Side-chain substitutions in a minibinder against an ANTAR domain-containing protein

The surface covered by this 92-residue minibinder was a mostly helical patch on an ANTAR domain-containing protein from Propionibacteriales. Two stretches far apart in the target's sequence formed it, with hydrophobic side chains lying among polar and largely acidic ones.

Target sequence: MNDDGADVADVFARLAVELHEEPGVEETVEAVLQFALQAVTCTYAGLLSRHHGRLTTLAVTDPVVEQCDKLQLDTGQGPALELLRGCETVLVPDTLKDDRWPDWAPQAAALGLRSLLCVRLWAGGVTHGVLQLINAEPDGFEPDDDAVAHILARHASVALATARQEESLRQAVDARKLIGQAQGILMERFGVDADQAFAVLRRYSQNSNTKLRDVAEQLIQTRRLPD

Starting binder sequence: MSRRLRERFDRVDEFETPEEVFELPEDMLEFYFRRNGLPGPGDPGFRIFVAIFRDLFDEAIRRNDLQFLIRFLKRFYRNEGLLERFLRRFRR

Structure prediction before any mutation:
């Protein structure tokens, strides 16, 4: 342990108590993928994130998984897209024999991806992404791999949901700060009270079809209300 | 954080601190971390690894499925007499 500022264990304990901080998305995702390679019969693993209706590669154990992600997006076919339609789990026993995705499956097989077990990342009534476990051999998954995959998916799901909720709350706090500053400008400039200042901002927001936050920010930065 | 004494392990959620969870089953966790290059205490992601490990044990117990437990433990733990004694306690 270093003497420079704090014992690492002591610093860690204080952060856990004071901030009530959960592990970040990046830490959870890395742990999930490393654990999958150990606990599941798989050659590769990856996580796709779904945010604002878009799928993006969040993390992979090998670049070939990212190629597979791109292939699914480019063709509009594949197990990850099927999970977004409401399935909890998709098993692909052999990509060479799969006829569900004729544009995706043969190309996945050409990349050496022969069997897949994919699980949706579900929390709070929302699909946050997909966990993909991949074998270079066909029929590479055993019955108990499904249970392990769902446990891993649960941890990734909670981490993604938590991070997104925190970001949404942070954006709401920032918006209130901007609106309050804009109210202050109006109160000083026109001699109105806070409620009157807010009503002015709301009227401009409605009339210009612009978010209240953006009206407030414009006033702060330019000292002008939108026309 | 000092090495912890081994304690009887029925369920992870019966422990008061993450350190107590980490102590049980100590031979298992030492094998897992040392052999696989995974986070130890004080590293990012350590709490997540412990939480996942706990959930896997709970699932094995809930399933009451000896083959599942043996396959899982063999990936993280050598198949020794300790494993066999642990499984007997689990299956009571």

At the start, binder helix 3 lay against target residues including A31, F35, I151 and H155, while helix 4 reached F35, A39, E142 and D144. All complexes described here were modeled, so both the structures and the binding outcomes are predictions, not measurements. Each candidate was made from and compared with the baseline, meaning the best design up to that point, and substitutions were carried forward only where stated.

1. The first candidate changed F to L at position 68 in helix 4, where the ring had rested on target D144 and V148. Predicted affinity fell. Leucine reached only D144, and binder L56 also lost V148, suggesting that the smaller side chain left this hydrophobic spot poorly covered.

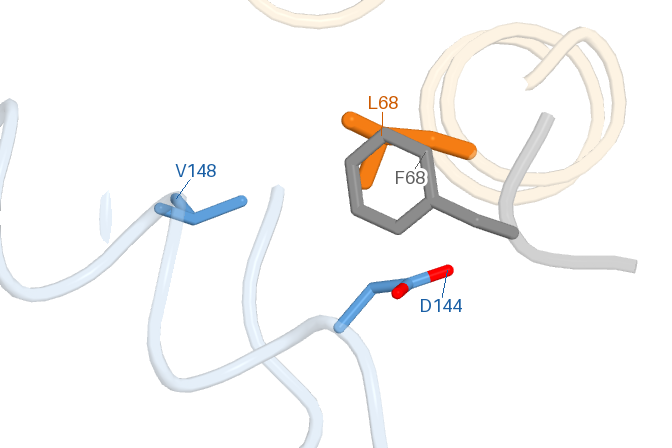
F68L beside target D144 and V148, with the old side chain in gray, the new one in orange and target residues in blue. Here and below, any dashes link polar atoms that lie close in one sampled model; a bond that most other predictions lack is treated as absent in the text.

2. I48 in helix 3 sat against target P23, T28 and A31. Changing I to L at this position was predicted to destabilize the complex. Leucine kept T28 and A31 but traded P23 for H155. Since the two side chains are isomers, the difference probably lay in shape, with isoleucine's branching fitting better.

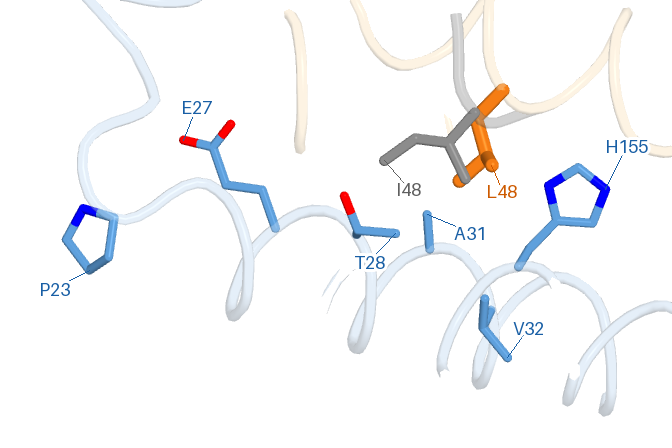
I48L among target P23, E27, T28, A31, V32 and H155.

3. This candidate combined L to S at position 38 with R to V at position 75. Loop residue L38 had only grazed target Q38, while R75 in helix 4 touched A39 and V40, hydrogen-bonded to T41 and the A39 backbone, and formed salt bridges with E142 and D145. The pair was predicted to diminish binding. No reliable binding arrangement emerged. Loss of the arginine's network was a plausible cause, though the serine may have contributed.

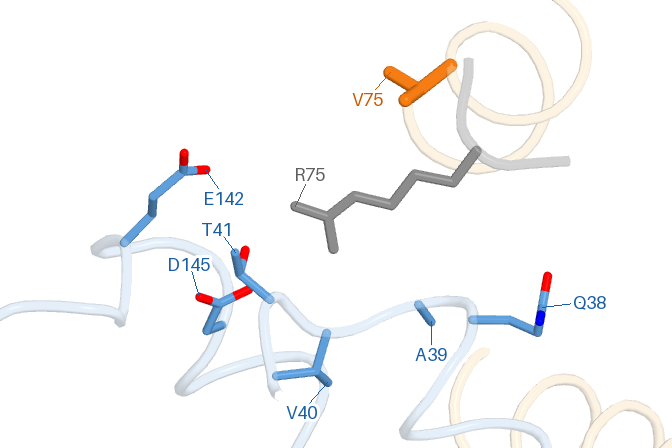
R75V overlaid on the baseline pose, with target Q38, A39, V40, T41, E142 and D145.

4. G to L at position 45 replaced a helix 3 residue that had barely reached target E27 and A31. Predicted affinity rose, and this became the baseline. The binder shifted, L45 settled against A31, and binder F76 gained a backbone hydrogen bond to target Q38. Leucine likely filled unused space, and it may also have supported the helix better than flexible glycine.

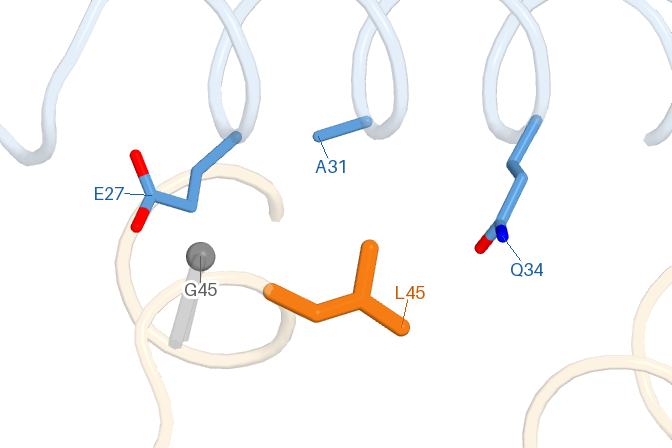
G45L near target E27, A31 and Q34.

5. N to T at position 79 altered a loop residue with no lasting target contact. The substitution was predicted to destabilize the complex. Threonine made no lasting contact either, so the contacts did not explain the result.

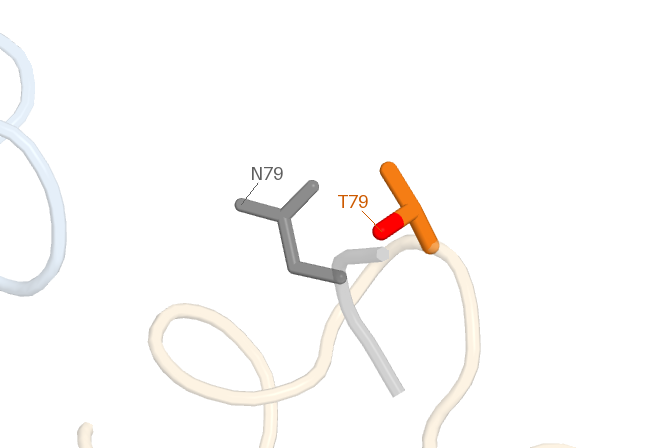
N79T with the old binder overlaid on the new pose and no target residue near enough to draw.

6. F49 in helix 3 lay across target A31, Q34 and F35. With F to D at position 49, predicted affinity fell sharply. The binder could no longer be placed with confidence, presumably because a small charged group was a poor replacement for a ring on this largely nonpolar surface.

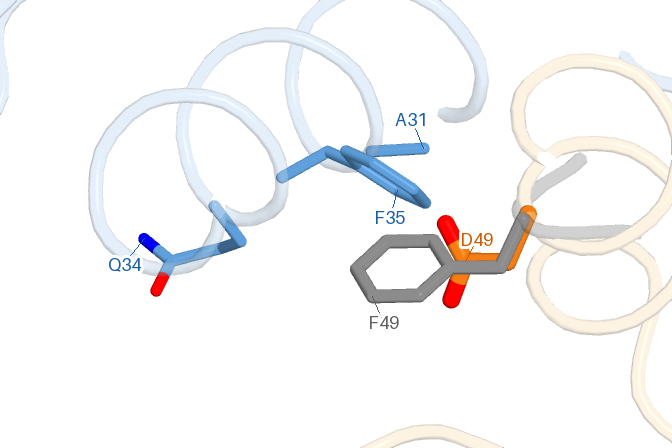
F49D with target A31, Q34 and F35.

7. A to H at position 51 came with R to Y at position 85. A51 in helix 3 had brushed target H155, and R85 in helix 5 had no consistent partner. Predicted affinity was essentially unchanged, so the baseline stayed. H51 still only brushed H155, whereas Y85 hydrogen-bonded to target E30 and lay against E30 and Q34. Binder N79 and L82 also gained contacts around target L37 and Q38. The extra contacts brought no net benefit in the prediction.

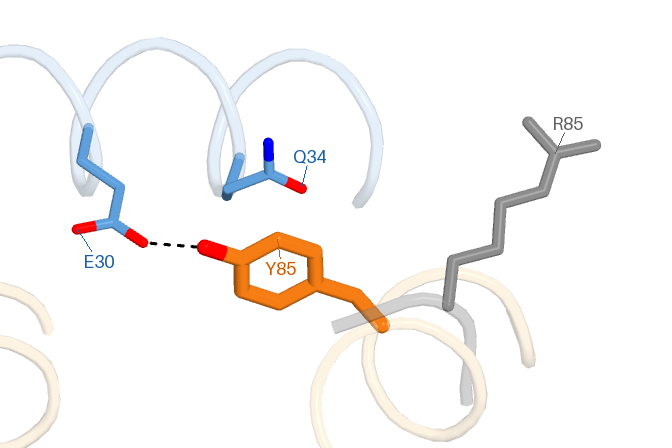
R85Y near target E30 and Q34, with the old binder overlaid on the new pose.

8. R to S at position 75 was made alone, replacing the side chain that touched target A39 and V40 and paired with E142 and D145. It was predicted to diminish binding greatly. Serine merely grazed Q38. Binder L56 lost target F35 and binder F76 lost A39, although R47 gained a hydrogen bond to the target E21 backbone. Like valine, serine probably lacked the reach and charge that this acidic region favored.

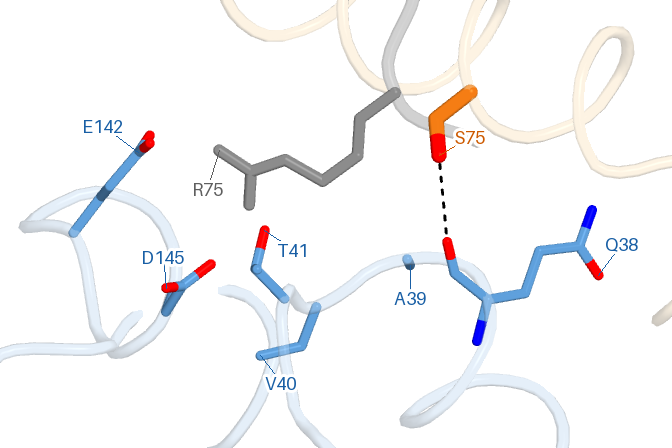
R75S with target Q38, A39, V40, T41, E142 and D145.

9. R71 in helix 4 formed a salt bridge with target D144. When R was changed to L at position 71, predicted affinity fell. Leucine hardly reached D144, and binder D65 now sat near that like charge. The arginine may have both attracted D144 and offset repulsion nearby.

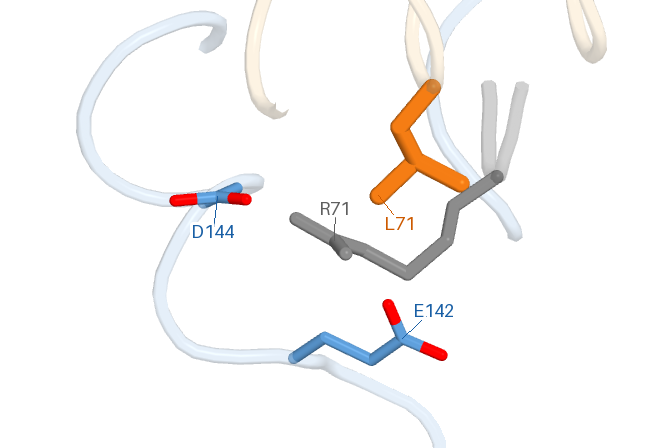
R71L beside target E142 and D144.

10. I to L at position 52 was paired with L to R at position 82. I52 in helix 3 had contacted target F35, L152 and H155, while L82 in helix 5 had no persistent contact. The pair was predicted to stabilize the complex strongly, and both were carried forward. L52 added target I151, and R82 lay against target L37 and hydrogen-bonded to its backbone. Elsewhere, binder D55, R63 and F86 gained target I151, D144 and E30, respectively, while binder E59 lost I151 and F68 lost V148. Anchoring of helix 5 was a possible reason, but this candidate alone could not separate the two substitutions.

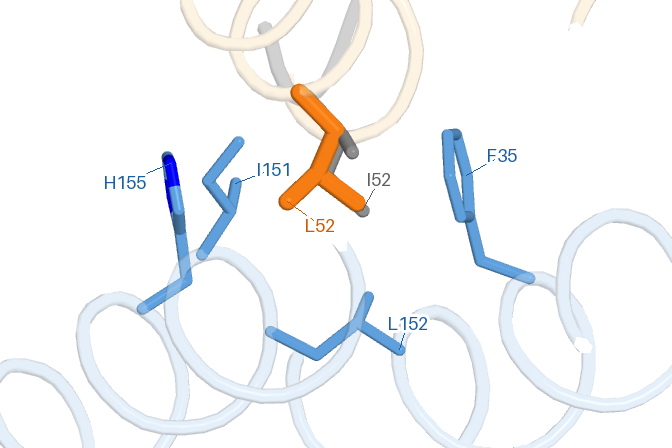
I52L among target F35, I151, L152 and H155.

11. Two helix 3 residues changed together, P to N at position 44 and F to T at position 53. The proline had rested on target E21, E22 and P23, and the phenylalanine on F35. Predicted affinity fell. N44 kept P23 and hydrogen-bonded to E27, T53 scarcely reached F35, and binder F86 lost target E30. Reduced packing at either position could have outweighed the new hydrogen bond.

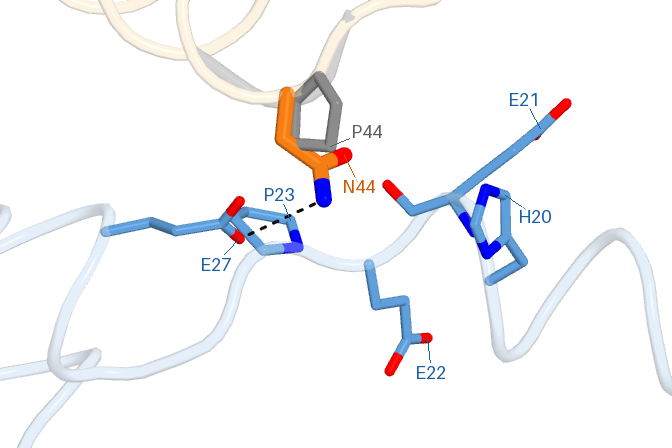
P44N with target H20, E21, E22, P23 and E27.

12. L to I at position 52 restored the starting residue where leucine had touched target F35, I151, L152 and H155. Predicted affinity held about level, and the baseline kept leucine. Isoleucine gave up I151, while binder F68 regained target V148. Because R82 was still present, this pointed to L82R as the main source of the gain in candidate 10.

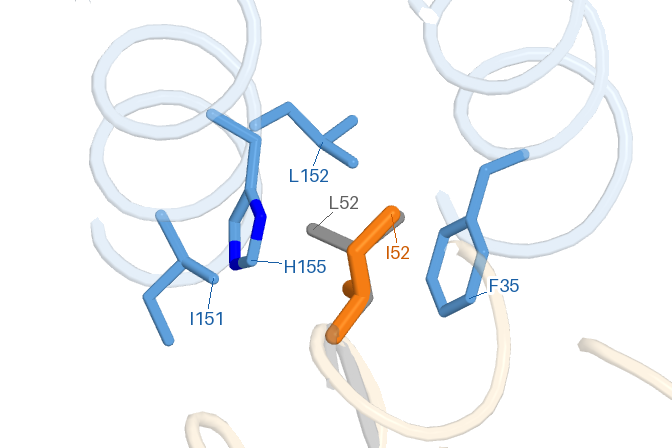
L52I among target F35, I151, L152 and H155.

13. This candidate changed A to Y at position 51 and L to Y at position 52. A51 had skimmed target H155, and L52 had nestled among F35, I151, L152 and H155. Together they were predicted to destabilize the complex severely. No dependable pose was found. Tyrosine may have been too bulky and polar for the space around position 52, but neither substitution was tested alone.

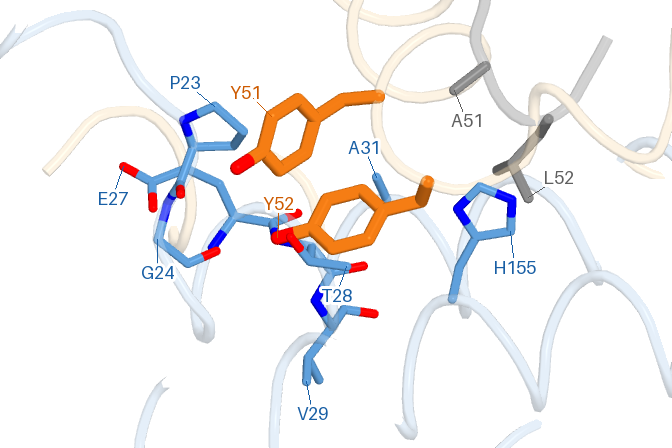
L52Y and A51Y overlaid on the baseline pose, with target residues including P23, E27, T28, A31 and H155.

14. P to R at position 44 accompanied R to K at position 89. P44 had covered target E21, E22 and P23, and R89 in helix 5 had formed a salt bridge with E30. Predicted affinity fell steeply. R44 touched only E27, and K89 had no steady partner despite keeping the charge. Either loss could have mattered, although both candidates that replaced P44 gave up its contact with E21 and E22.

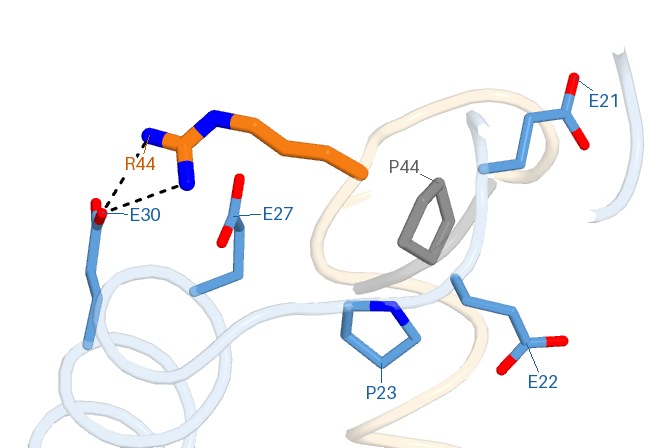
P44R near target E21, E22, P23, E27 and E30.

15. F to T at position 72 replaced a helix 4 ring that had lain on target F35 and A39. This was predicted to boost binding, and the candidate became the baseline. T72 made only glancing contact with A39 and V148, while binder F68 recovered V148. Removing the ring may have let its neighbors settle better, but the contacts gave no full explanation, since F68 had also regained V148 in candidates that did not improve.

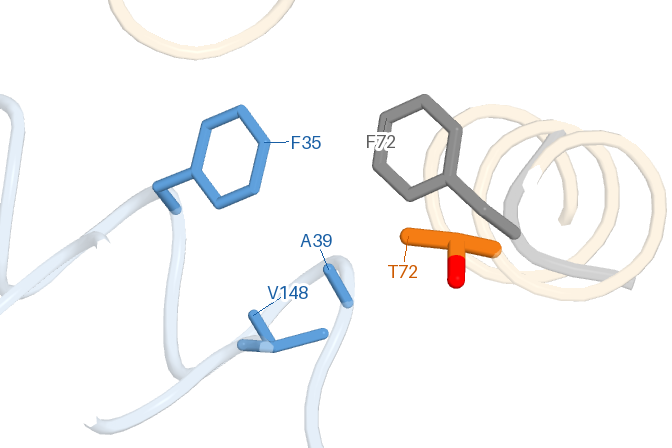
F72T with target F35, A39 and V148.

16. L to I at position 52 was tried again, now alongside T72, with leucine touching target F35, L152 and H155. There was little change in predicted affinity, and leucine stayed. Isoleucine met the same residues, suggesting that this site accepted either branching pattern, unlike position 48.

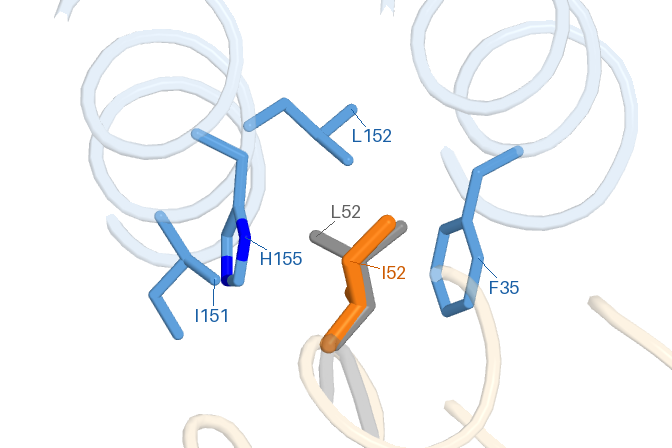
L52I beside target F35, I151, L152 and H155.

17. D55 in helix 3 touched target I151, formed a salt bridge with R154 and hydrogen-bonded to H155. D to Y at position 55 was predicted to diminish binding markedly. Tyrosine leaned on R154 and H155 without either polar bond. The binder shifted toward target F12 and L15, and its P44, I48 and R82 lost target P23, T28 and Q38, respectively. The aspartate's bonds had probably helped hold helix 3 in register.

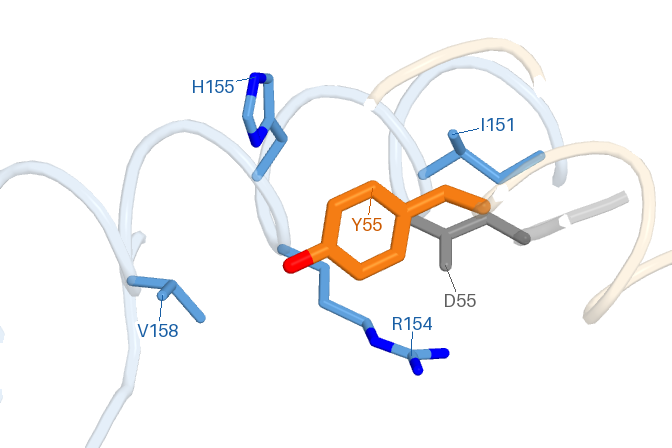
D55Y with target I151, R154, H155 and V158, the old binder overlaid on the new pose.

18. I to F at position 48 was combined with R to H at position 71. I48 had contacted target P23, E27, T28 and A31, and R71 had paired with D144. A large fall in predicted affinity followed. F48 traded E27 for H155, H71 hydrogen-bonded to E142 in place of the salt bridge, and binder D65 again approached target D144. Crowding by the ring and loss of the charge may both have contributed, in line with candidates 2 and 9.

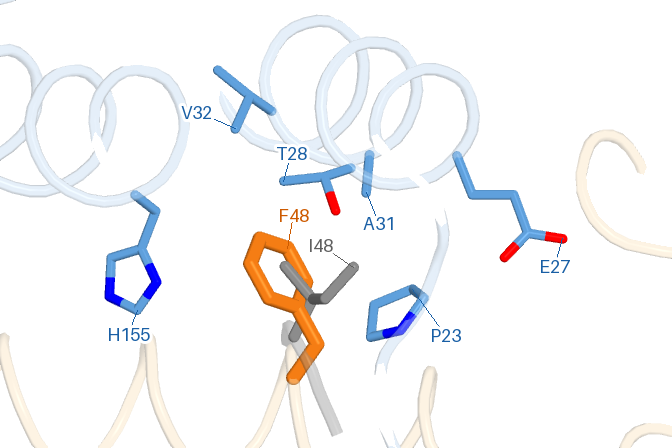
I48F among target P23, E27, T28, A31, V32 and H155.

The best design overall was candidate 15, which carried G45L, I52L, F72T and L82R. Its predicted affinity was far above that of the start, and its interface was modeled with confidence.

Final binder sequence: MSRRLRERFDRVDEFETPEEVFELPEDMLEFYFRRNGLPGPGDPLFRIFVALFRDLFDEAIRRNDLQFLIRTLKRFYRNEGRLERFLRRFRR

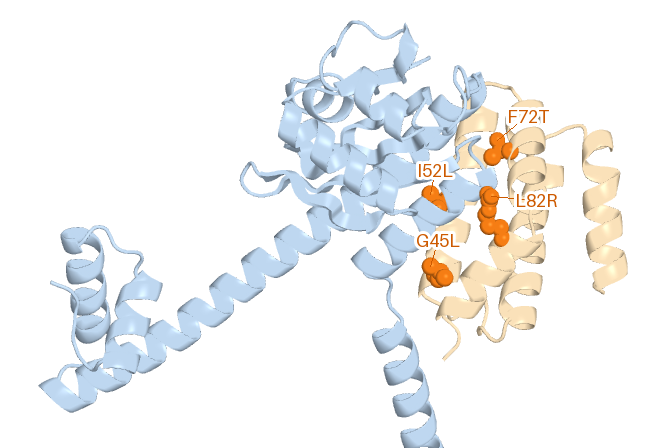
The whole final complex, with the target in pale blue, the binder in pale orange and side chains that differ from the start as orange spheres.

Against this target, the predictions favored a hydrophobic face on binder helix 3: leucine over glycine at 45, isoleucine at 48, phenylalanine at 49, and leucine or isoleucine at 52, together covering target A31, F35 and their neighbors. P44 and F53 also appeared worth keeping, although they were changed only in pairs. On helix 4, phenylalanine was preferred at 68, near target V148, but the smaller threonine at 72.

Around that core, they favored well-placed charges: aspartate at 55 for target R154 and H155, arginines at 71 and 75 for the acidic stretch from E142 to D145, and arginine at 82 for the target L37 backbone. They disfavored putting an acidic side chain at 49, giving up the salt bridges at 55, 71 or 75 and, on the weaker evidence of paired substitutions, adding aromatic bulk at 48 or 52.